# A nanobody against the flagellar protein FliT

The starting design was a 112-residue nanobody set against a largely helical face of FliT, a flagellar protein from Thalassomonas. All structures and changes in binding described here came from computer prediction, and none was measured at the bench.

Target sequence: MTTEPMQMSAPDLKQELLALIALSEEMLAIAQEEEIDVNLLAEKEQQRSAGVQHFFQAYDKSAYQTEKQLLSTLQQLDRQILTRCNEYKQTVADQLIGFKKNQKAVNAYKGK

Starting nanobody sequence: EVQLVESGGGLVQAGGSLRLSCVASGIPIDLNLMAWYRQPPGNERDWVATIFDRNTASADSVKGRFTVSRDNAKNTLYLQMNSLEPEDTATYYCWDFDEDIWGQGTLVTVSS

Modelled complex:
């Protein structure tokens, strides 16, 4: 009663995890586009982060062990999102390096 | 074989700080759901803080004072404990969700 997640039934726990998985699948789809909408992804990340924090505040280890596979799925989706975001950041960094080289060449041409 | 080994505990005066370490072997801990628990003398094991990917959650009693983090290169989970109080005296354990294993614990004693 006092500390037990039974104030939220097992179906509520499962529904909470399924909602986080659905949100994470949305985020992965956004992250897999050729040009990532970083503002939309950031908005979704805020929603997901709030949901994750609520989940771990509401349930203890014994409760979420009953849905171990859904939690494992959530972990794998998070890994995929992070991997894609890191790949995208490298692409943008490479483009910026190319811009700096072009700017340096323009400055040299102007009489340096 | 998978093991978790906590260290960094000791005697500290109230108001002080400690950083606990949990070194994992036999599994990579990157993005894993991991947590810190504590067992005060003569009491049950209580949840302290959880890390899941880039997200963390903490018990209300330690919020703002304790921070969980990890270093993937060292395969180590950390608990930074600030503004320690005598009520924080406990054996601290780390826990891994995937393997459902505990470390041996590290004792923290906070004197007034």
């Amino acid at each position: 009663m006092t500390t037990e997640p039974m104030q939220m039934s097992a179906p509520d726990l499962k529904q909470e995890l399924l909602a986080l998985i659905a949100l994470s699948e949305e985020m992965l789809a956004i992250a897999q586009e050729e040009e990532i909408d970083v503002n939309l992804l950031a908005e979704k990340e805020q929603q997901r982060s709030a949901g994750v924090q609520h989940f771990f505040q509401a349930y203890d280890k014994s409760a979420y062990q009953t849905e171990k596979q859904l939690l494992s799925t959530l972990q794998q989706l998070d890994r995929q999102i992070l991997t894609r975001c890191n790949e995208y950041k490298q692409t943008v960094a490479d483009q910026l390096i190319g811009f700096k080289k072009n700017q340096k060449a323009v400055n040299a041409y102007k009489g340096k | 074989e998978v093991q978790l080994v906590e260290s960094g505990g000791g005697l500290v005066q109230a108001g002080g700080s400690l950083r606990l370490s949990c070194v994992a072997s036999g599994i990579p801990i990157d993005l894993n759901l991991m947590a810190w628990y504590r067992q005060p003398p003569g009491n049950e094991r209580d949840w302290v803080a959880t890390i899941f990917d880039r997200n963390t959650a903490s018990a209300d009693s330690v919020k703002g004072r304790f921070t969980v983090s990890r270093d993937n290169a060292k395969n180590t989970l950390y608990l930074q404990m600030n503004s320690l109080e005598p009520e924080d005296t406990a054996t601290y354990y780390c826990w891994d969700f995937d393997e459902d294993i505990w470390g041996q614990g590290t004792l923290v004693t906070v004197s007034s």

Residues are numbered sequentially along each chain, without an antibody numbering scheme, and every mutation is in the binder.

In the middle of the interface, the binder's Leu33, Thr50, Phe52 and Ala57 gathered around the target's Phe56. On one side, binder Tyr37, Trp95, Asp100 and Trp102 surrounded target Lys61, with the CDR3 residue Phe97 lying along the neighboring helix. On the other, CDR1 reached target Arg79 and Leu82, while Arg54 in CDR2 formed salt bridges with target Glu45 and Asp78. Each step was made on the best design so far, the working design, and compared with it.

1. F52E replaced a CDR2 phenylalanine that packed against the target's Val52, Phe56, Leu74 and Gln75. Once it was introduced, the nanobody became a weaker binder in the prediction, and the mutation was dropped. Glu52 found a salt bridge with target Arg48, but it gave up the ring's packing and sat near the like charge of target Asp78. An ion pair was probably poor compensation for uncovering a hydrophobic patch.

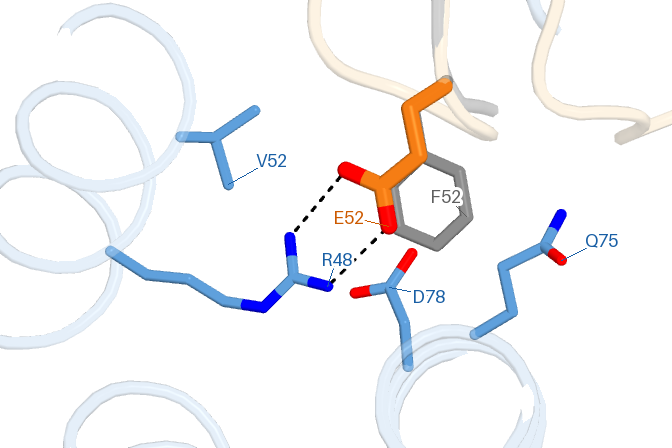
F52E near target Arg48, Val52, Gln75 and Asp78, with the old binder laid onto the new pose, the old side chain gray, the new one orange and target residues blue. Only one of the repeated predictions is pictured each time, with dashes for its possible hydrogen bonds; the text goes by what most predictions agree on, which may be fewer bonds.

2. L31V+L33R+F52L changed the same phenylalanine and two CDR1 leucines, of which Leu31 touched target Arg79 and Leu82, and Leu33 touched target Phe56 and Leu71. With these in place, the binder was predicted to underperform the working design badly. No reliable pose emerged. An arginine amid hydrophobic side chains is a plausible culprit, but the three effects could not be separated.

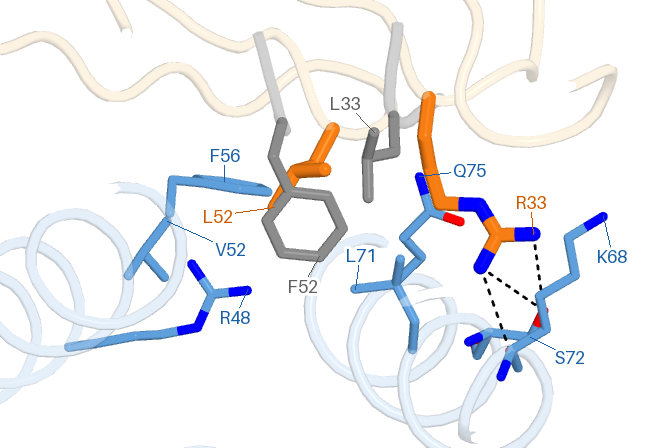
F52L and L33R, with target Val52, Phe56, Leu71 and Gln75 among the residues drawn.

3. D53N neutralized a CDR2 aspartate that lay against the target's Asp78, acid beside acid. Swapped into the working design, it did not appreciably alter predicted binding and was not kept. Asn53 hydrogen-bonded to Asp78, and binder Asp98 gained a salt bridge with target Arg79 while losing its backbone bond to target Lys68. Binder Phe97 also slid off target Tyr64 and Gln65, so local relief may have been offset in CDR3.

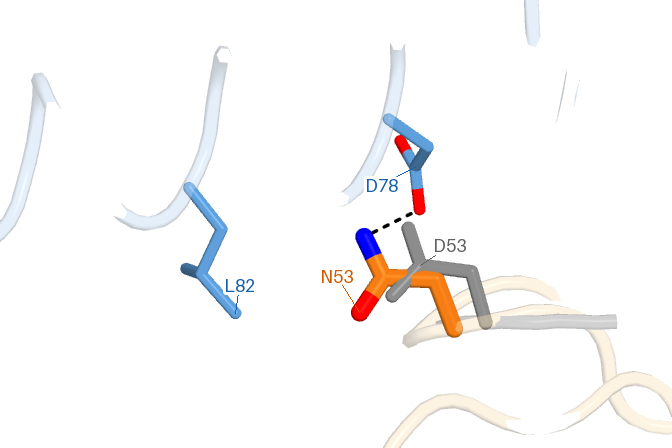
D53N beside target Asp78 and Leu82.

4. D100W put a large aromatic in place of the CDR3 aspartate that formed a salt bridge with target Lys61. It yielded a binder expected to grip the target far less firmly than the working design did. The complex could no longer be modelled with confidence. Loss of the charge pair is a likely cause, perhaps compounded by the indole's bulk.

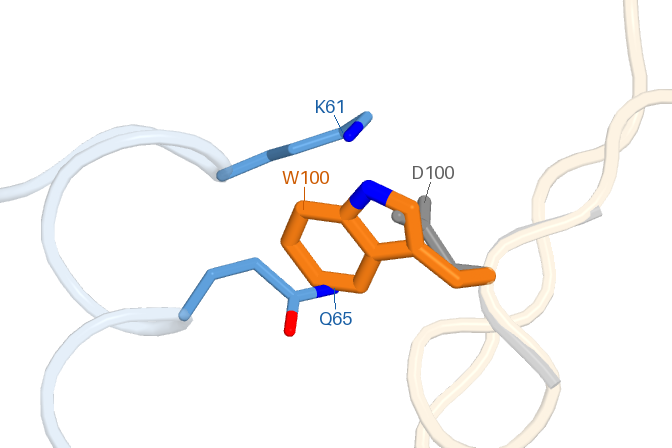
D100W laid onto the earlier design's pose, near target Lys61 and Gln65.

5. S58H altered a CDR2 residue that hydrogen-bonded to target Gln57 through backbone. In the prediction, the mutant looked like a wash, and the serine stayed. His58 kept the same bond, as one would expect of a contact that makes little use of the side chain. New hydrogen bonds from binder Leu33 and Asp98 to target Gln75 brought no evident benefit.

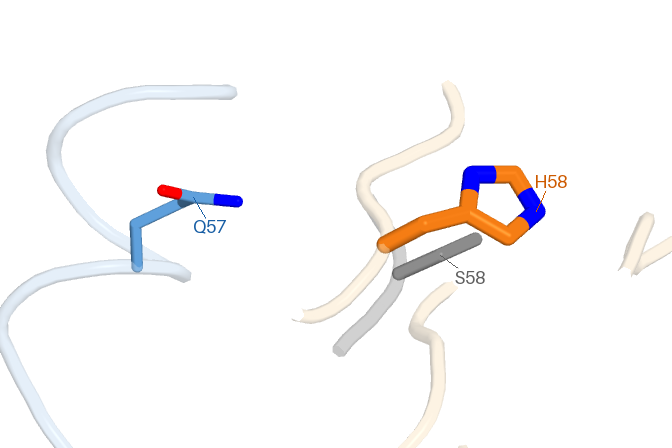
S58H next to target Gln57.

6. F52R+A57V+W95F changed Phe52 and Ala57, both in contact with target Phe56, and Trp95, which packed against target Lys61 and Tyr64. Once they were introduced, the nanobody became a much weaker predicted binder. Its placement on the target was too uncertain to read contacts from. Adding charge at the hydrophobic center while shrinking a CDR3 ring may have disturbed both regions, though no single mutation could be blamed.

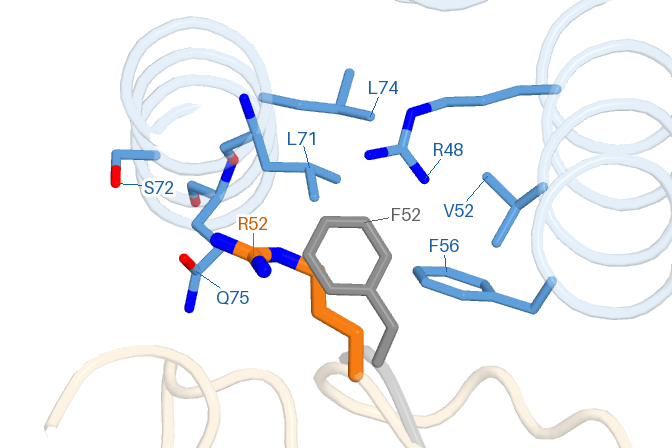
F52R laid onto the earlier design's pose, amid target residues including Arg48, Val52, Phe56 and Leu74.

7. D100R reversed the charge of the aspartate paired with target Lys61. With it in place, the modelled binder fell far short of the working design. There was no trustworthy pose, but arginine would be expected to repel the lysine. Together with step 4, this suggested that the acid itself mattered.

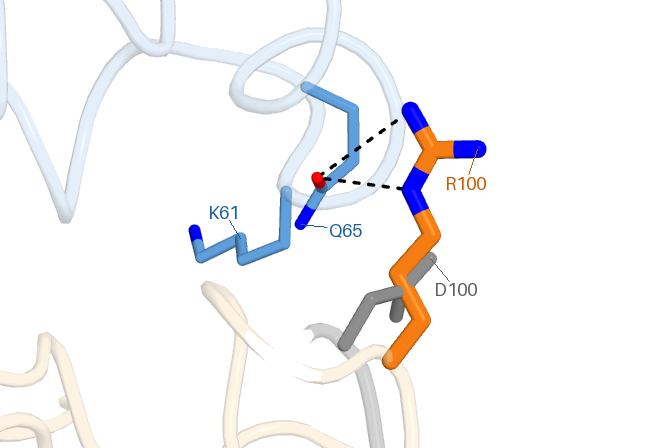
D100R with target Lys61 and Gln65.

8. F52M+W95Q+D98S replaced the ring on target Phe56, the ring on target Lys61 and Tyr64, and a CDR3 aspartate with a backbone hydrogen bond to target Lys68. Swapped in together, they severely impaired predicted binding. The nanobody found no convincing position on the target. Removing two broad aromatic surfaces could account for that, although the serine's share was unknown.

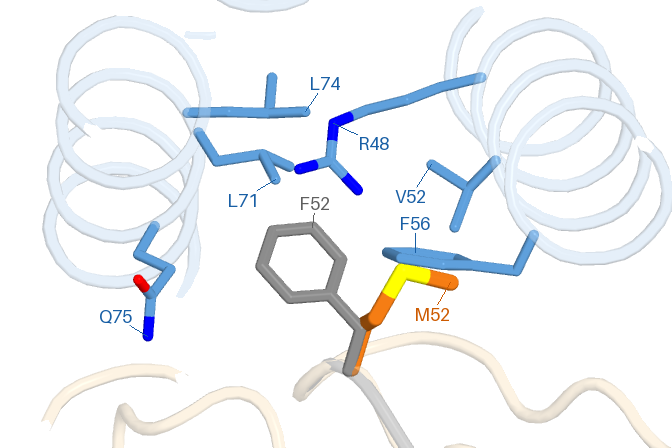
F52M laid onto the earlier design's pose, with target Val52, Phe56, Leu71 and Leu74 among the residues drawn.

9. D98N changed only that CDR3 aspartate, the one bonded to target Lys68, into its neutral amide. It yielded a binder predicted to grip more firmly, and this became the working design. Asn98 hydrogen-bonded to target Gln75 instead. Binder Phe97 and the Leu33 backbone also engaged Gln75, and binder Tyr37 bonded to the backbone of target Lys61. A neutral group may be easier to accommodate here, but similar Gln75 bonds had appeared without benefit in step 5, so those alone did not explain the gain.

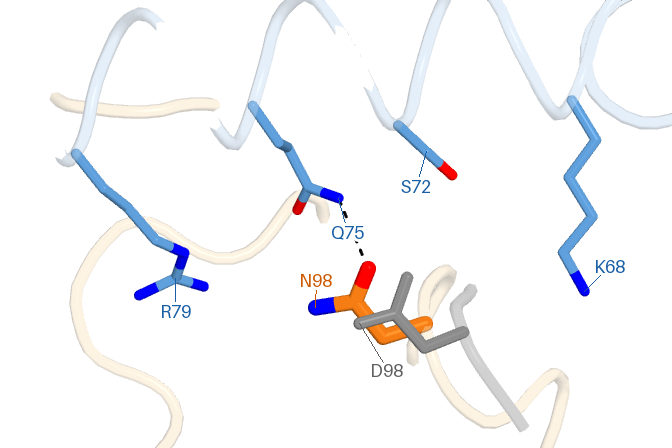
D98N with target Lys68, Ser72, Gln75 and Arg79.

10. N32S shortened a CDR1 asparagine that, in the new working design, hydrogen-bonded to target Arg79. As modelled, the mutant looked no better and no worse, and it was set aside. Ser32 merely grazed target Gln75. Binder Leu31 and Asp53 picked up contacts with Gln75 as Leu33 lost its own, suggesting an even trade in which the asparagine's bond was dispensable.

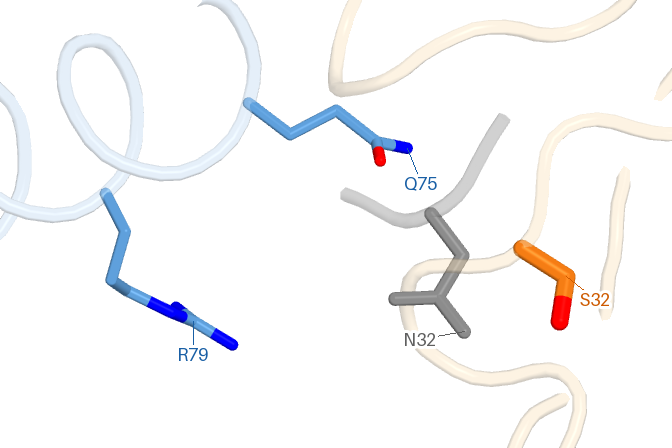
N32S near target Gln75 and Arg79.

11. S58Y placed a larger ring at the position with the backbone bond to target Gln57. Once it was introduced, the nanobody was predicted to bind neither more tightly nor more weakly, and the working design stood. Tyr58 preserved the bond and added nothing, again consistent with a position indifferent to its side chain.

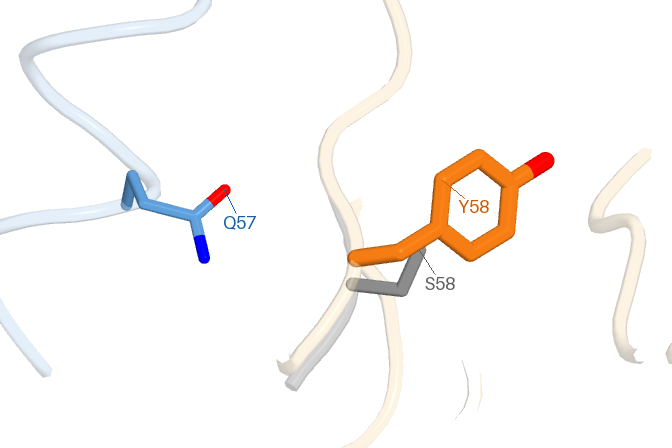
S58Y next to target Gln57.

12. F52T+W95L+D100H changed the phenylalanine on the target's hydrophobic patch and two partners of target Lys61, the tryptophan and the aspartate. With these in place, the binder did far worse than the working design in the prediction. No dependable docking remained. Replacements at positions 52 and 100 had each been costly alone, so the result could not show whether Trp95 was needed.

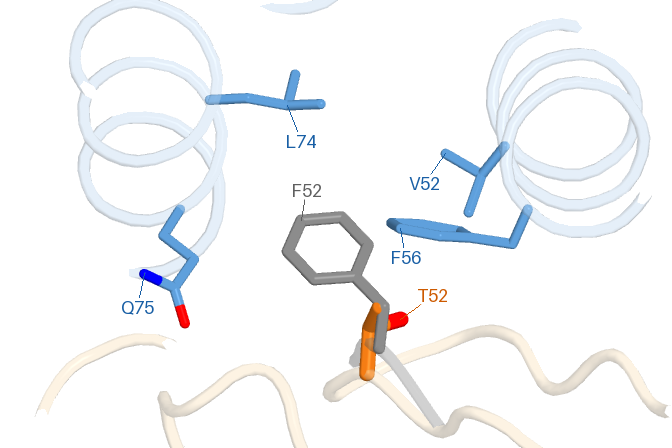
F52T laid onto the earlier design's pose, facing target Val52, Phe56, Leu74 and Gln75.

13. D30N+L31Y+D100N altered Asp30, which had a backbone bond to target Arg79, Leu31, which rested on target Arg79 and Leu82, and the aspartate paired with target Lys61. Swapped into the working design, the set sharply reduced predicted binding. Tyr31 still packed on Leu82, but Asn30 hardly reached Arg79, and Asn100 only brushed target Lys61 and Gln65. Asparagine keeps roughly aspartate's shape without its charge, so the lost salt bridge was again a suspect, though the CDR1 mutations may have contributed.

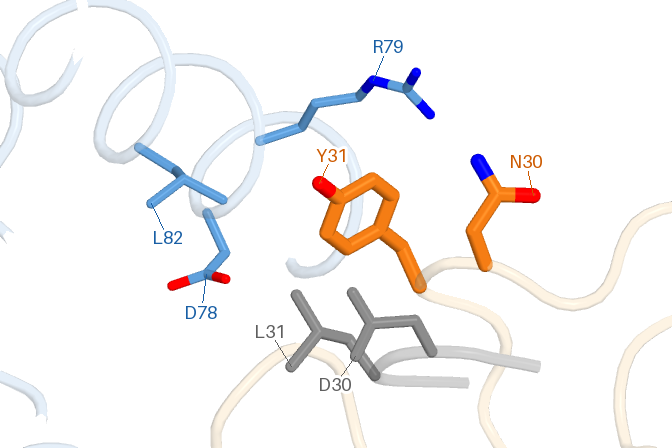
L31Y and D30N with target Asp78, Arg79 and Leu82.

14. P28D+N55D+S58Y combined three positions: Pro28 had no steady target contact, Asn55 hydrogen-bonded to target Ser49 and packed on it and target Val52, and Ser58 had the backbone bond to target Gln57. They yielded a binder expected to hold the target more firmly, and all three were carried forward. Asp55 formed a salt bridge with target Arg48, despite the nearby target Glu45. Binder Arg54 regained its salt bridge with target Asp78 and binder Phe52 reached target Leu71, while CDR1 lost hydrogen bonds to target Arg79. Since Asp28 stayed clear of the target and S58Y alone had been neutral, N55D was the likeliest contributor, but it was never tested alone.

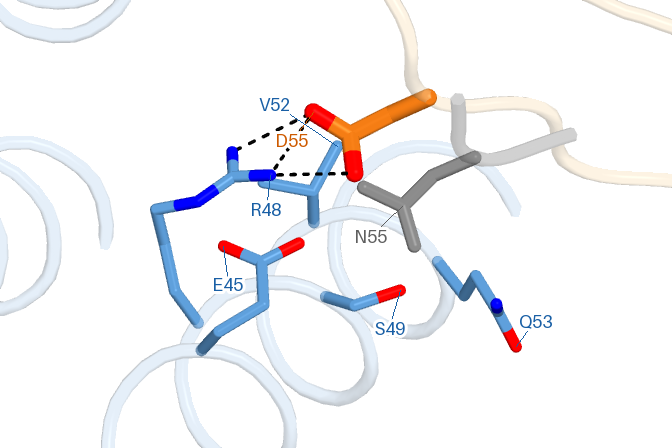
N55D among target Glu45, Arg48, Ser49, Val52 and Gln53.

15. N32G removed a side chain that by now only skimmed target Gln75. The mutant looked like an improvement in the prediction and became the working design. Gly32 itself made only faint contact with target Gln75 and Arg79, but binder Asp30 gained a salt bridge with Arg79 as binder Leu31 withdrew. Glycine's backbone freedom may have let CDR1 settle in a way that serine had not, although serine was tried in an earlier background.

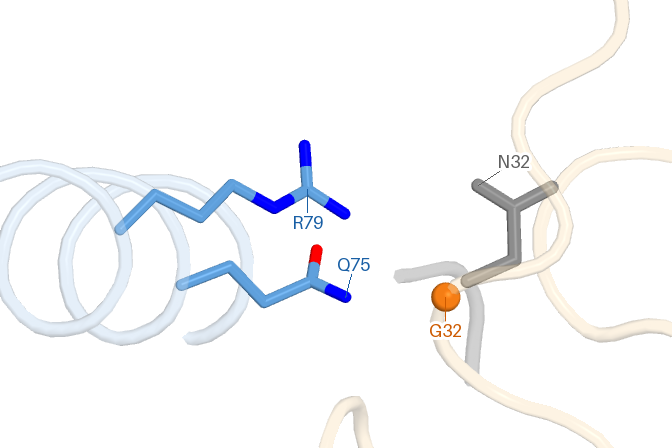
N32G near target Gln75 and Arg79.

16. A57L enlarged a CDR2 alanine that now packed against target Gln53. Once it was introduced, the nanobody became a far weaker binder in the prediction, and the alanine was retained. Leu57 reached target Phe56 as well as Gln53, but binder Trp47 and Thr50 both came off Phe56, and binder Tyr37 lost a hydrogen bond to target Asp60. The larger side chain probably acted as a wedge, making its own contact at the expense of its neighbors'.

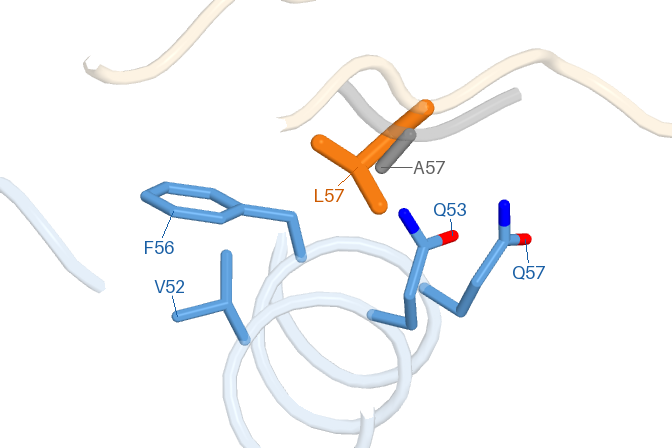
A57L with target Val52, Gln53, Phe56 and Gln57.

The best design overall came from step 15 and carried P28D+N32G+N55D+S58Y+D98N. It was predicted to bind far better than the starting nanobody, with a confidently modelled interface.

Final nanobody sequence: EVQLVESGGGLVQAGGSLRLSCVASGIDIDLGLMAWYRQPPGNERDWVATIFDRDTAYADSVKGRFTVSRDNAKNTLYLQMNSLEPEDTATYYCWDFNEDIWGQGTLVTVSS

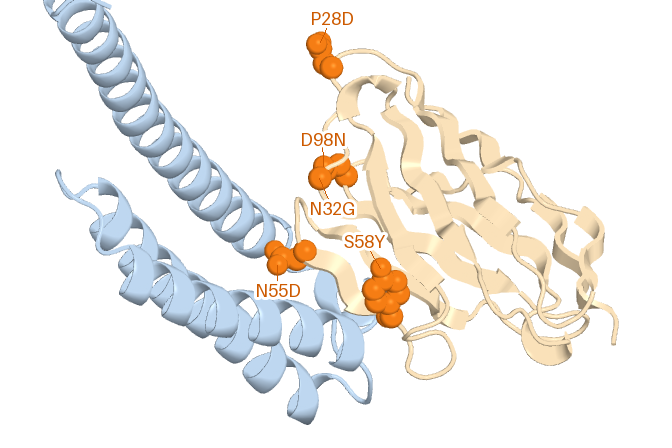
The whole final complex, with the target pale blue, the binder pale orange and the side chains that differ from the start as orange spheres.

The predictions favored a hydrophobic center flanked by matched charges. At the center, they favored phenylalanine at binder position 52, over target Val52, Phe56, Leu71 and Leu74, and a small residue at 57 that left room for binder Trp47 and Thr50 to join Leu33 on target Phe56. On one flank, target Lys61 called for an acid at binder position 100. Binder Tyr37, Trp95 and Trp102 packed around that lysine, with Phe97 alongside, though these aromatics were never changed individually.

On the other flank, the best model paired binder Arg54 with target Glu45 and Asp78, binder Asp55 with target Arg48, and binder Asp30 and Asp53 with target Arg79. Glycine at binder position 32 and a neutral asparagine at 98 were each favored, although neither made a firm contact in the final model, and position 58 tolerated both rings tried. The changes to avoid, by these predictions, were putting a charge at 52, giving up the acid at 100 and adding bulk at 57.